Interviewer: The target is a DUF2782 domain-containing protein from Salinicola.

Target sequence: MARWPRTTLLLTVLLIGGLSLPAFGQSAVQPRITSQQDDQRTIDEYRVNGKLYAIRIAPNDGKAYFLYDDNGDGDFKRIDAPSVPVPDWVQND

Starting nanobody sequence: QLQLVESGGGLVQAGGSMRLSCAASRNLGALPVGWHRQAPGKQRELVAKIIIDVTNYADSVKGRFTISRDNTKNTVYLQMNSLKVEDTAVYYCAAYESPTDYTYWGQGTQVTVSS

Predicted structure:
Amino acid sequence: MARWPRTTLLLTVLLIGGLSLPAFGQSAVQPRITSQQDDQRTIDEYRVNGKLYAIRIAPNDGKAYFLYDDNGDGDFKRIDAPSVPVPDWVQND
Amino acid sequence: QLQLVESGGGLVQAGGSMRLSCAASRNLGALPVGWHRQAPGKQRELVAKIIIDVTNYADSVKGRFTISRDNTKNTVYLQMNSLKVEDTAVYYCAAYESPTDYTYWGQGTQVTVSS
């Protein structure tokens, strides 16, 4: 009955985003995310190896979207999706 | 609403330098900002853009123009060096939600390069 023994349920609380582990067979590369907020939106900057590859724009009164540099040329494209992959070009030094 | 005001244009001799300013009415944050230009009889073209700290330039201005951002002043600059007569145009500042989706435009500032 004591379903709240410390042990088992901590993994649930510890898992912000739960078991959003890297997929098998991929590098365990995690982006560094830097957040800032202005009057109208939250802005999340996504970097790997110091390289900015994505920016999430979350307007207070609108849908969030990404600006994404898929090939490393600095030409960010708008992606209306809940997430974007870590591109290969930030993983190759 | 965000308003953008360009300044710094005018007459300059070829080979000279000029700095344009794009002042925003409030914090630009991380909004992508671009400078565009339109010469007489030509289509408006992107000259330079800055997204956070990443910059891009049209081939015709690489090595001569530098875009920069000062968020403490809500201002984006375009430093133009080694100016050519073909740089003569009205220069417009734009801030947008994506590289291809401009939400806010300035009124433009004339740059005239004389030989």

Designer: Every structure and every effect on binding here is computed, not measured.

Interviewer: Numbering sequentially along each chain, what does the nanobody mutant Pro32Thr+Lys49Leu do?

Designer: Predicted binding is weaker, so the start remains the working design. CDR1 loses a rigid proline and CDR2 a positive charge, but neither version is placed reliably on the target, so contacts cannot explain the difference.

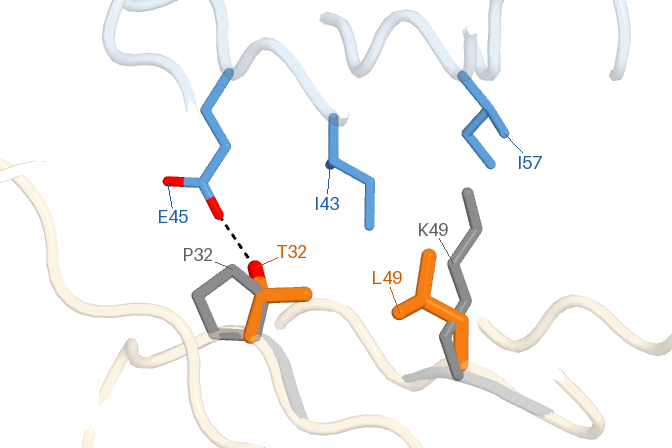
Pro32Thr+Lys49Leu near target Ile43, Glu45 and Ile57, with the old binder overlaid on the new pose, old side chains gray, new ones orange and target residues blue. Throughout, dashed lines are the polar contacts of just the one model drawn; the discussion ignores those that don't recur across predictions.

Interviewer: What about Ile51Trp+Ile52Phe, in CDR2?

Designer: The predicted effect is negative. Two neighboring isoleucines become bulkier aromatics, but the binding geometry is uncertain before and after, leaving no clear structural reason.

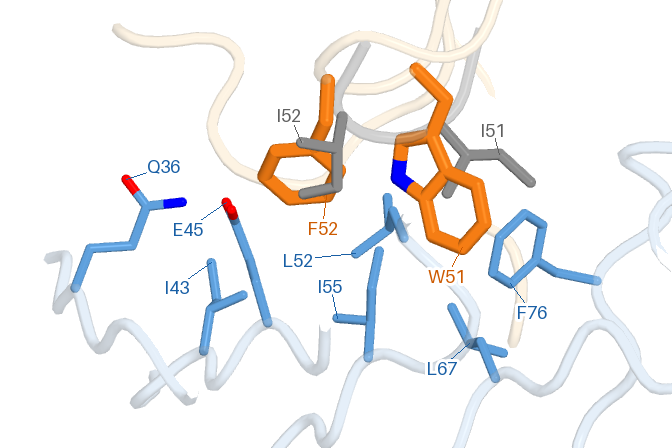
Ile51Trp+Ile52Phe with target Glu45, Leu52, Ile55 and Phe76.

Interviewer: And Val54Arg+Ser98Thr, in CDR2 and CDR3?

Designer: Predicted binding is far stronger, and this becomes the working design, now with a well-defined interface. Arg54 forms a salt bridge with target Asp69 and hydrogen bonds to the backbone of target Leu52 and Gly72, while lying against the target's Leu52, Gly74, Phe76 and Trp89. Arginine seems suited to this mixed site, with a long stem for the nonpolar groups and a charged tip for the polar ones. Thr98 hydrogen bonds to target Tyr65 and touches both it and Leu67. Since the mutations come together, neither gets sole credit.

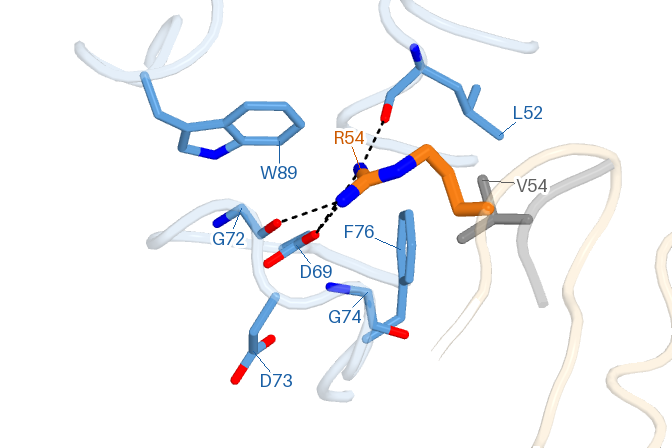
Val54Arg with target Leu52, Asp69, Gly72, Phe76 and Trp89.

Interviewer: How does Glu97Asp fare in CDR3?

Designer: Predicted binding is about the same, so Glu97 stays. The shorter acid gives up a salt bridge with target Arg41 and only grazes it, while binder Lys49 loses its packing against target Asp75. That bridge apparently adds little here.

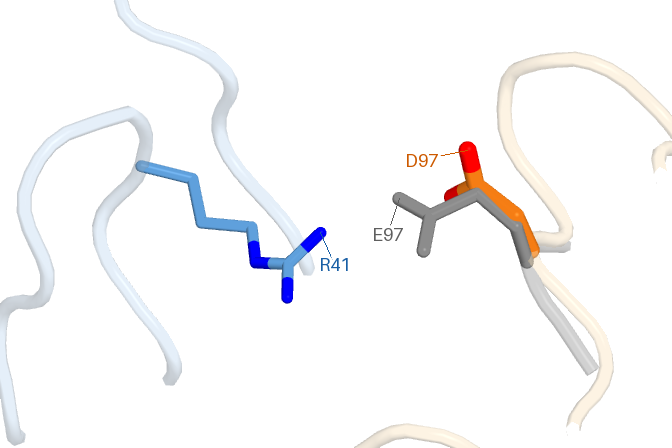
Glu97Asp beside target Arg41.

Interviewer: What happens with Arg54Gly?

Designer: The mutant is much less likely to bind, by the model, and its placement becomes uncertain. Glycine has no side chain to pair with target Asp69 or cover target Phe76 and Trp89, which suggests that the arginine anchors CDR2.

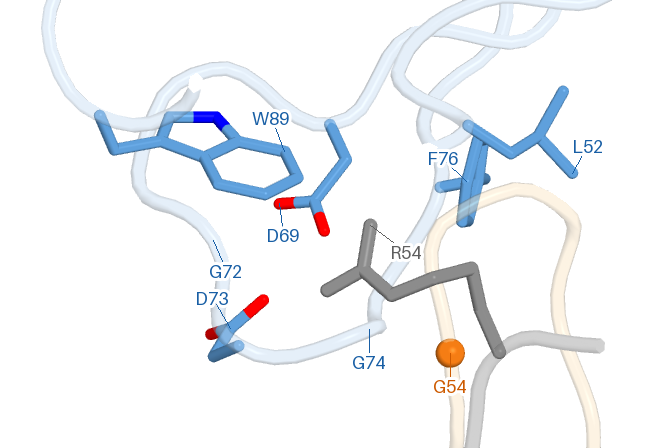
Arg54Gly overlaid on the earlier pose, with target Asp69, Phe76 and Trp89.

Interviewer: And next door, Asp53Leu?

Designer: The predicted effect is strongly negative. Asp53 makes a salt bridge with Arg47 on a target strand. Leucine is roughly similar in shape but uncharged, and losing that pairing may be why no reliable complex emerges.

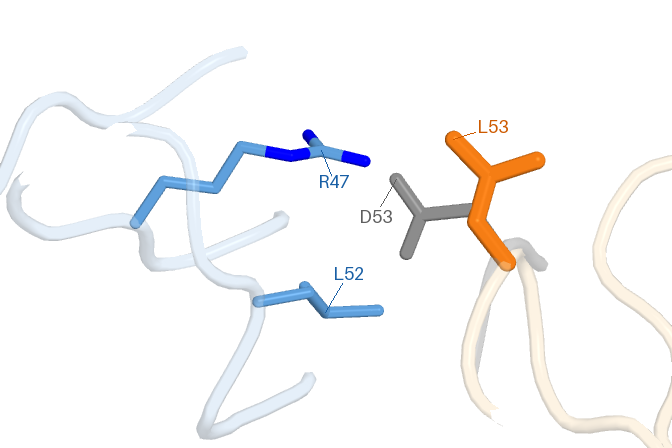
Asp53Leu overlaid on the earlier pose, with target Arg47 and Leu52.

Interviewer: What does Arg54Leu do?

Designer: It makes predicted binding far weaker, with no dependable arrangement on the target. Leucine could in principle suit target Leu52 and Phe76, but it cannot supply arginine's salt bridge or its hydrogen bonds to the target backbone.

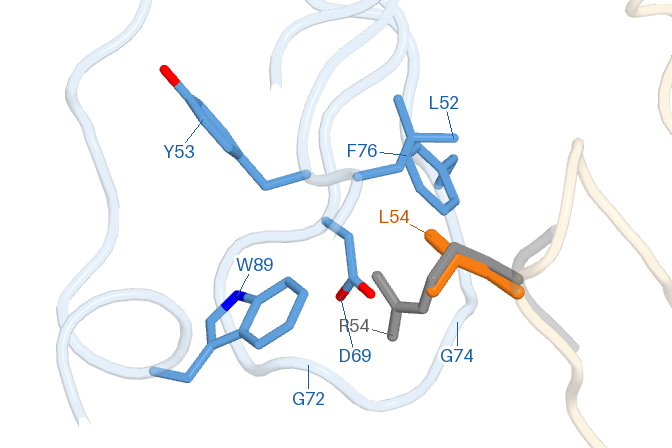
Arg54Leu overlaid on the earlier pose, with target Leu52, Asp69 and Phe76.

Interviewer: How about a polar residue there, Arg54Asn?

Designer: Predicted binding is again far weaker. The nanobody shifts, and of arginine's partners, Asn54 keeps only target Phe76. Binder Lys49 also leaves target Asp75 and hydrogen bonds to the backbone of target Gly74. Asparagine, short and neutral, probably cannot span the site as arginine does.

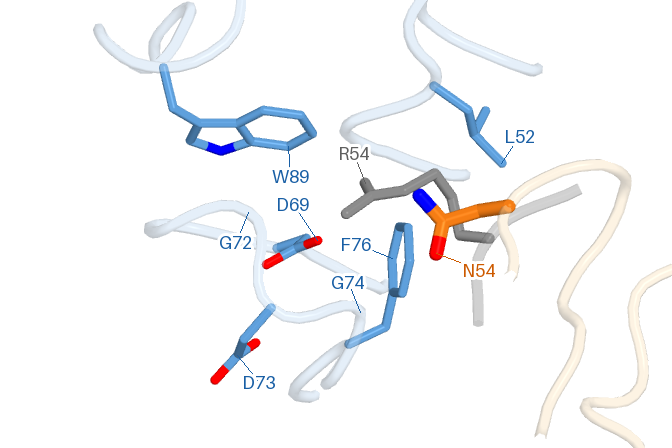
Arg54Asn with target Asp69, Gly74 and Phe76.

Interviewer: What comes of Arg54Leu+Pro99Trp?

Designer: The predicted effect is large and negative, and the model cannot settle on a placement. In CDR3, Pro99 rests against target Tyr65, and its backbone hydrogen bonds to target Arg78. Arg54Leu alone is already very damaging, so all we learn about tryptophan is that it does not rescue the loss.

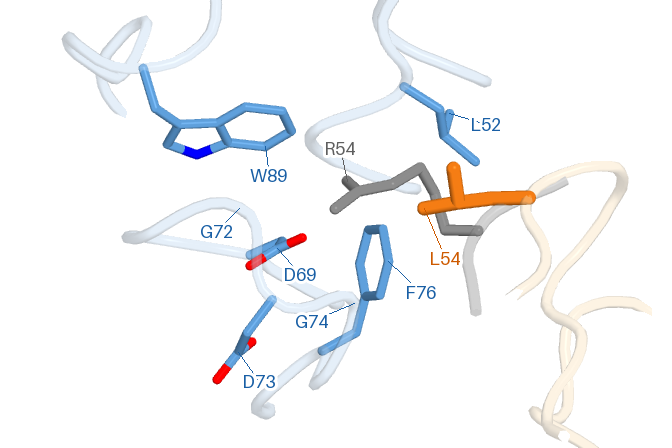
Arg54Leu with target Leu52, Asp69, Phe76 and Trp89.

Interviewer: And Asp53Phe?

Designer: By the model, binding is much less likely, and the complex is poorly defined. An aromatic ring cannot replace the salt bridge to target Arg47. As with leucine, the missing charge is a plausible cause.

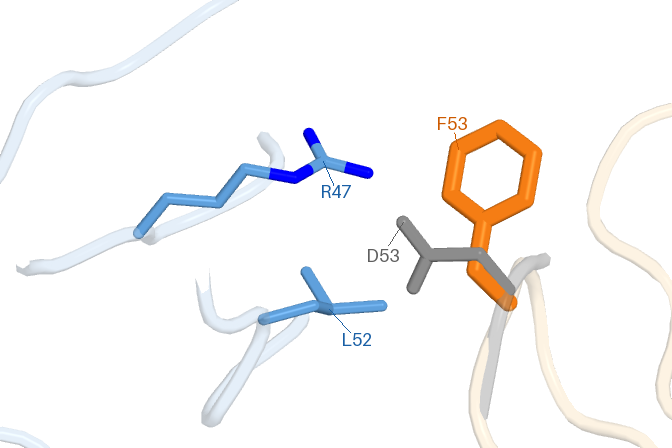
Asp53Phe overlaid on the earlier pose, with target Arg47 and Leu52.

Interviewer: What about Pro99Leu?

Designer: Predicted binding is stronger, and Leu99 joins the working design. Proline's contacts with target Tyr65 and Arg78 give way to packing against target Arg41 and Pro59. Leucine reaches farther and frees the backbone from proline's ring, either of which may help CDR3 fit against these strands.

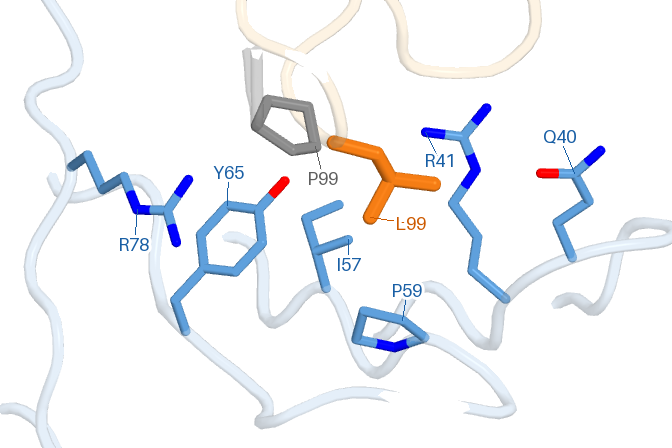
Pro99Leu with target Arg41, Pro59, Tyr65 and Arg78.

Interviewer: Back in CDR2, how does Ile52Lys do?

Designer: Far weaker binding is predicted. Ile52 sits against target Glu45, Leu52 and Ile55. Lysine keeps the first two and adds a salt bridge to that glutamate, and binder Asn56 gains contact with target Asp75, but the contact with target Ile55 disappears. The likely lesson is that snug nonpolar packing matters more here than an added charge pair.

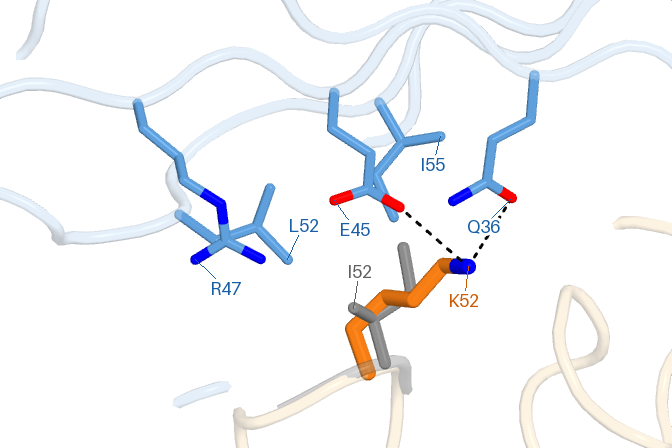
Ile52Lys with target Glu45, Leu52 and Ile55.

Interviewer: What does Glu97Asp do with Leu99 present?

Designer: The predicted effect is positive, so Asp97 enters the working design. As before, the salt bridge to target Arg41 dwindles to a glancing contact. Binder Thr98 also loses a backbone hydrogen bond to target Tyr65, and binder Leu99 comes away from target Arg41. These losses do not explain the gain, but the result shows that a neutral mutation can become useful once a nearby residue changes.

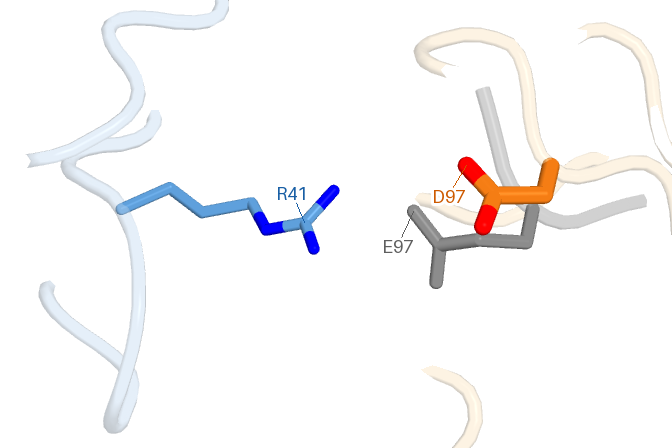
Glu97Asp beside target Arg41.

Interviewer: And Ala30Ile+Lys49Leu?

Designer: That mutant is far less likely to bind, by the model, and has no trustworthy placement. Ala30 in CDR1 touches target Ile43, while Lys49 forms a salt bridge with Asp75 in a target loop. Crowding at the first site or lost charge at the second could be responsible.

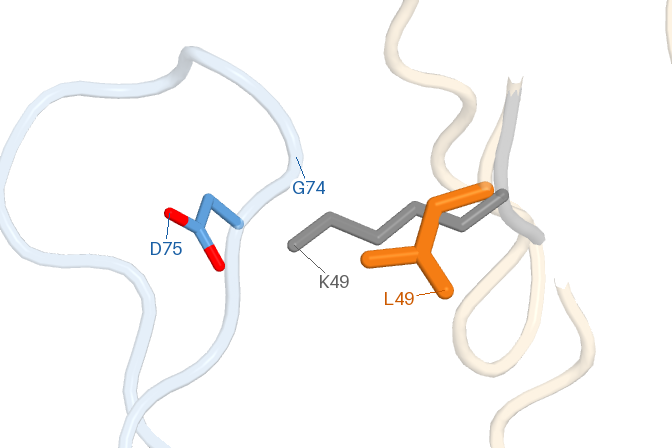
Lys49Leu overlaid on the earlier pose, with target Gly74 and Asp75.

Interviewer: How does Ile52Tyr+Arg54Gln turn out?

Designer: Predicted binding is much weaker, and the geometry becomes unclear. Glutamine cannot form the salt bridge to target Asp69, which fits the other replacements of Arg54. Tyrosine may also sit poorly against target Leu52 and Ile55, but its share is unknown.

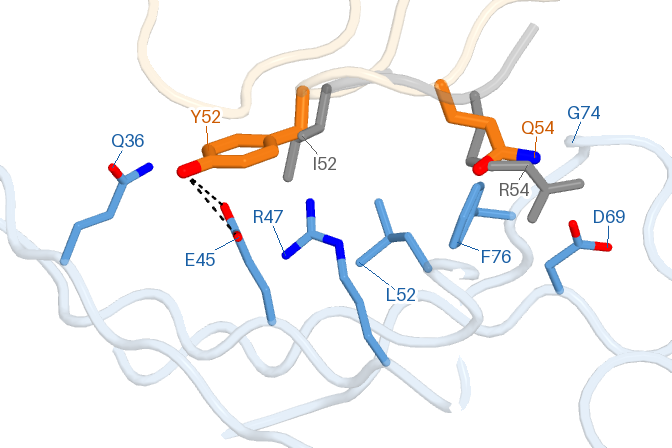
Ile52Tyr+Arg54Gln with target Glu45, Leu52, Asp69 and Phe76.

Interviewer: What about Ile51Leu+Asp53Asn?

Designer: The predicted effect is strongly negative, with no well-defined complex, although both changes look conservative. Ile51 nestles against target Ile55 and Phe76, where leucine's different branching might fit less well. Asparagine keeps aspartate's shape but lacks the charge that pairs with target Arg47. Either or both could matter.

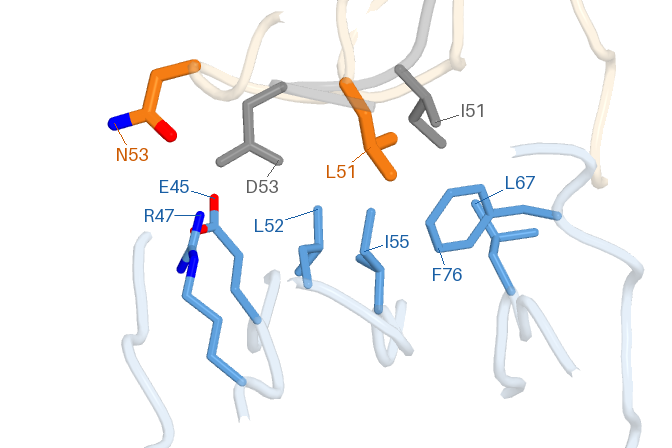
Ile51Leu+Asp53Asn with target Arg47, Ile55 and Phe76.

Interviewer: And Ile52Trp?

Designer: Binding is much less likely, by the model, which no longer positions the nanobody reliably. Tryptophan is hydrophobic but probably too large for the space by target Glu45, Leu52 and Ile55. Together with the lysine result, this suggests a need for a compact nonpolar side chain.

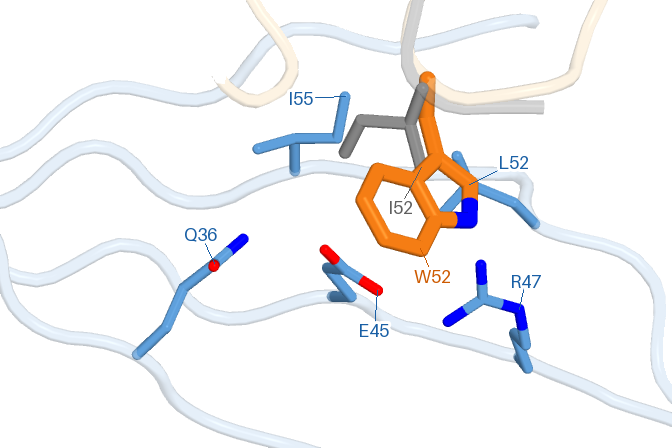
Ile52Trp overlaid on the earlier pose, with target Glu45, Leu52 and Ile55.

Interviewer: What does Arg54Ile give?

Designer: Far weaker predicted binding. Isoleucine still touches target Leu52 and Phe76, but loses the salt bridge, the hydrogen bonds and the contacts with target Gly74 and Trp89. Binder Lys49 also loses packing against target Asp75. Partial nonpolar coverage appears insufficient at this site.

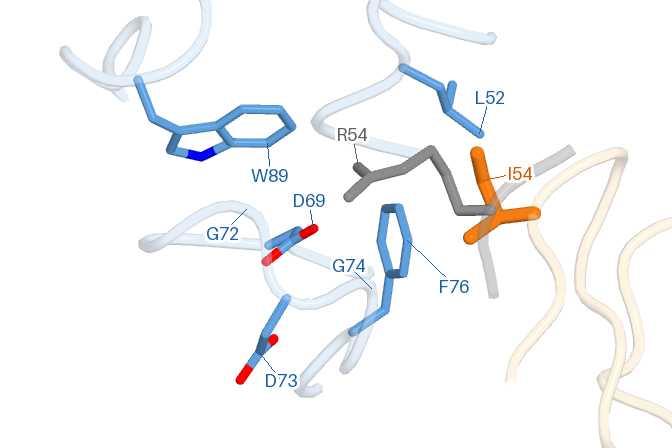
Arg54Ile with target Leu52, Asp69, Phe76 and Trp89.

Interviewer: And Ala30Lys+Asp53Tyr?

Designer: The predicted effect is heavily negative, and the placement is uncertain. Lysine brings a long, charged chain to where alanine meets target Ile43, and tyrosine removes the acid facing target Arg47. The latter could suffice, given the other Asp53 mutants, so the lysine's role is unresolved.

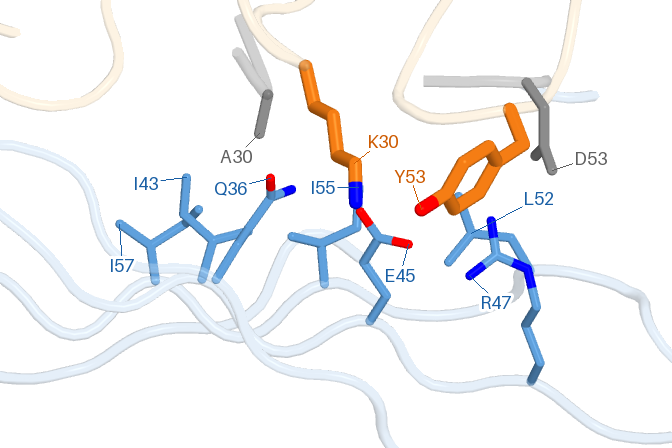
Ala30Lys+Asp53Tyr overlaid on the earlier pose, with target Ile43 and Arg47.

Interviewer: Which design comes out best overall?

Designer: The one carrying Val54Arg+Glu97Asp+Ser98Thr+Pro99Leu. Its predicted binding is far stronger than the start's, and its interface is modelled with confidence.

Final sequence: QLQLVESGGGLVQAGGSMRLSCAASRNLGALPVGWHRQAPGKQRELVAKIIIDRTNYADSVKGRFTISRDNTKNTVYLQMNSLKVEDTAVYYCAAYDTLTDYTYWGQGTQVTVSS

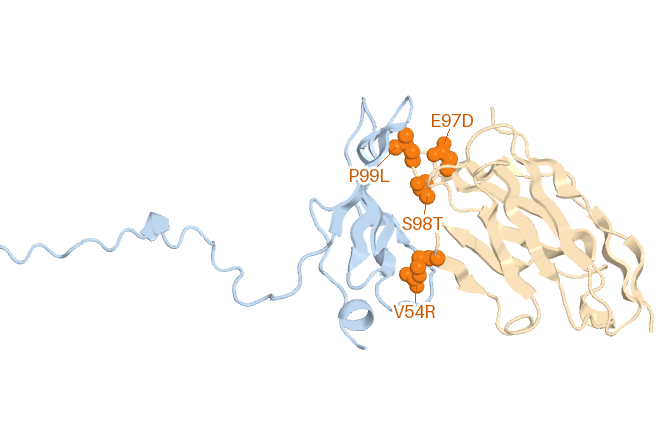
The final complex, with the target pale blue, the binder pale orange and side chains that differ from the start as orange spheres.

Interviewer: So what does this target want from a binder?

Designer: The predictions favor a CDR2 that combines specific charges with compact nonpolar packing. The clearest preference is for arginine at 54, reaching target Asp69, the nearby backbone and the aromatic rings of Phe76 and Trp89. Next to it, they favor aspartate at 53 for target Arg47, and isoleucine at 52 against target Glu45, Leu52 and Ile55.

Binder Ile51 against target Ile55 and Phe76, Lys49 paired with target Asp75, and Ala30 beside target Ile43 look worth keeping, though they change only in double mutants. Binder Asn56, never varied, adds a hydrogen bond to the backbone of target Asp73.

In CDR3, the predictions favor leucine at 99 and, alongside it, aspartate at 97. In the final model, binder Thr98 and Leu99 both lie against target Tyr65 and hydrogen bond to it and to target Arg78, though threonine's own contribution is never isolated. By the model, the things to avoid are shorter, uncharged residues at 54, loss of the acid at 53, and positive charge or aromatic bulk at 52, even when a new salt bridge is on offer.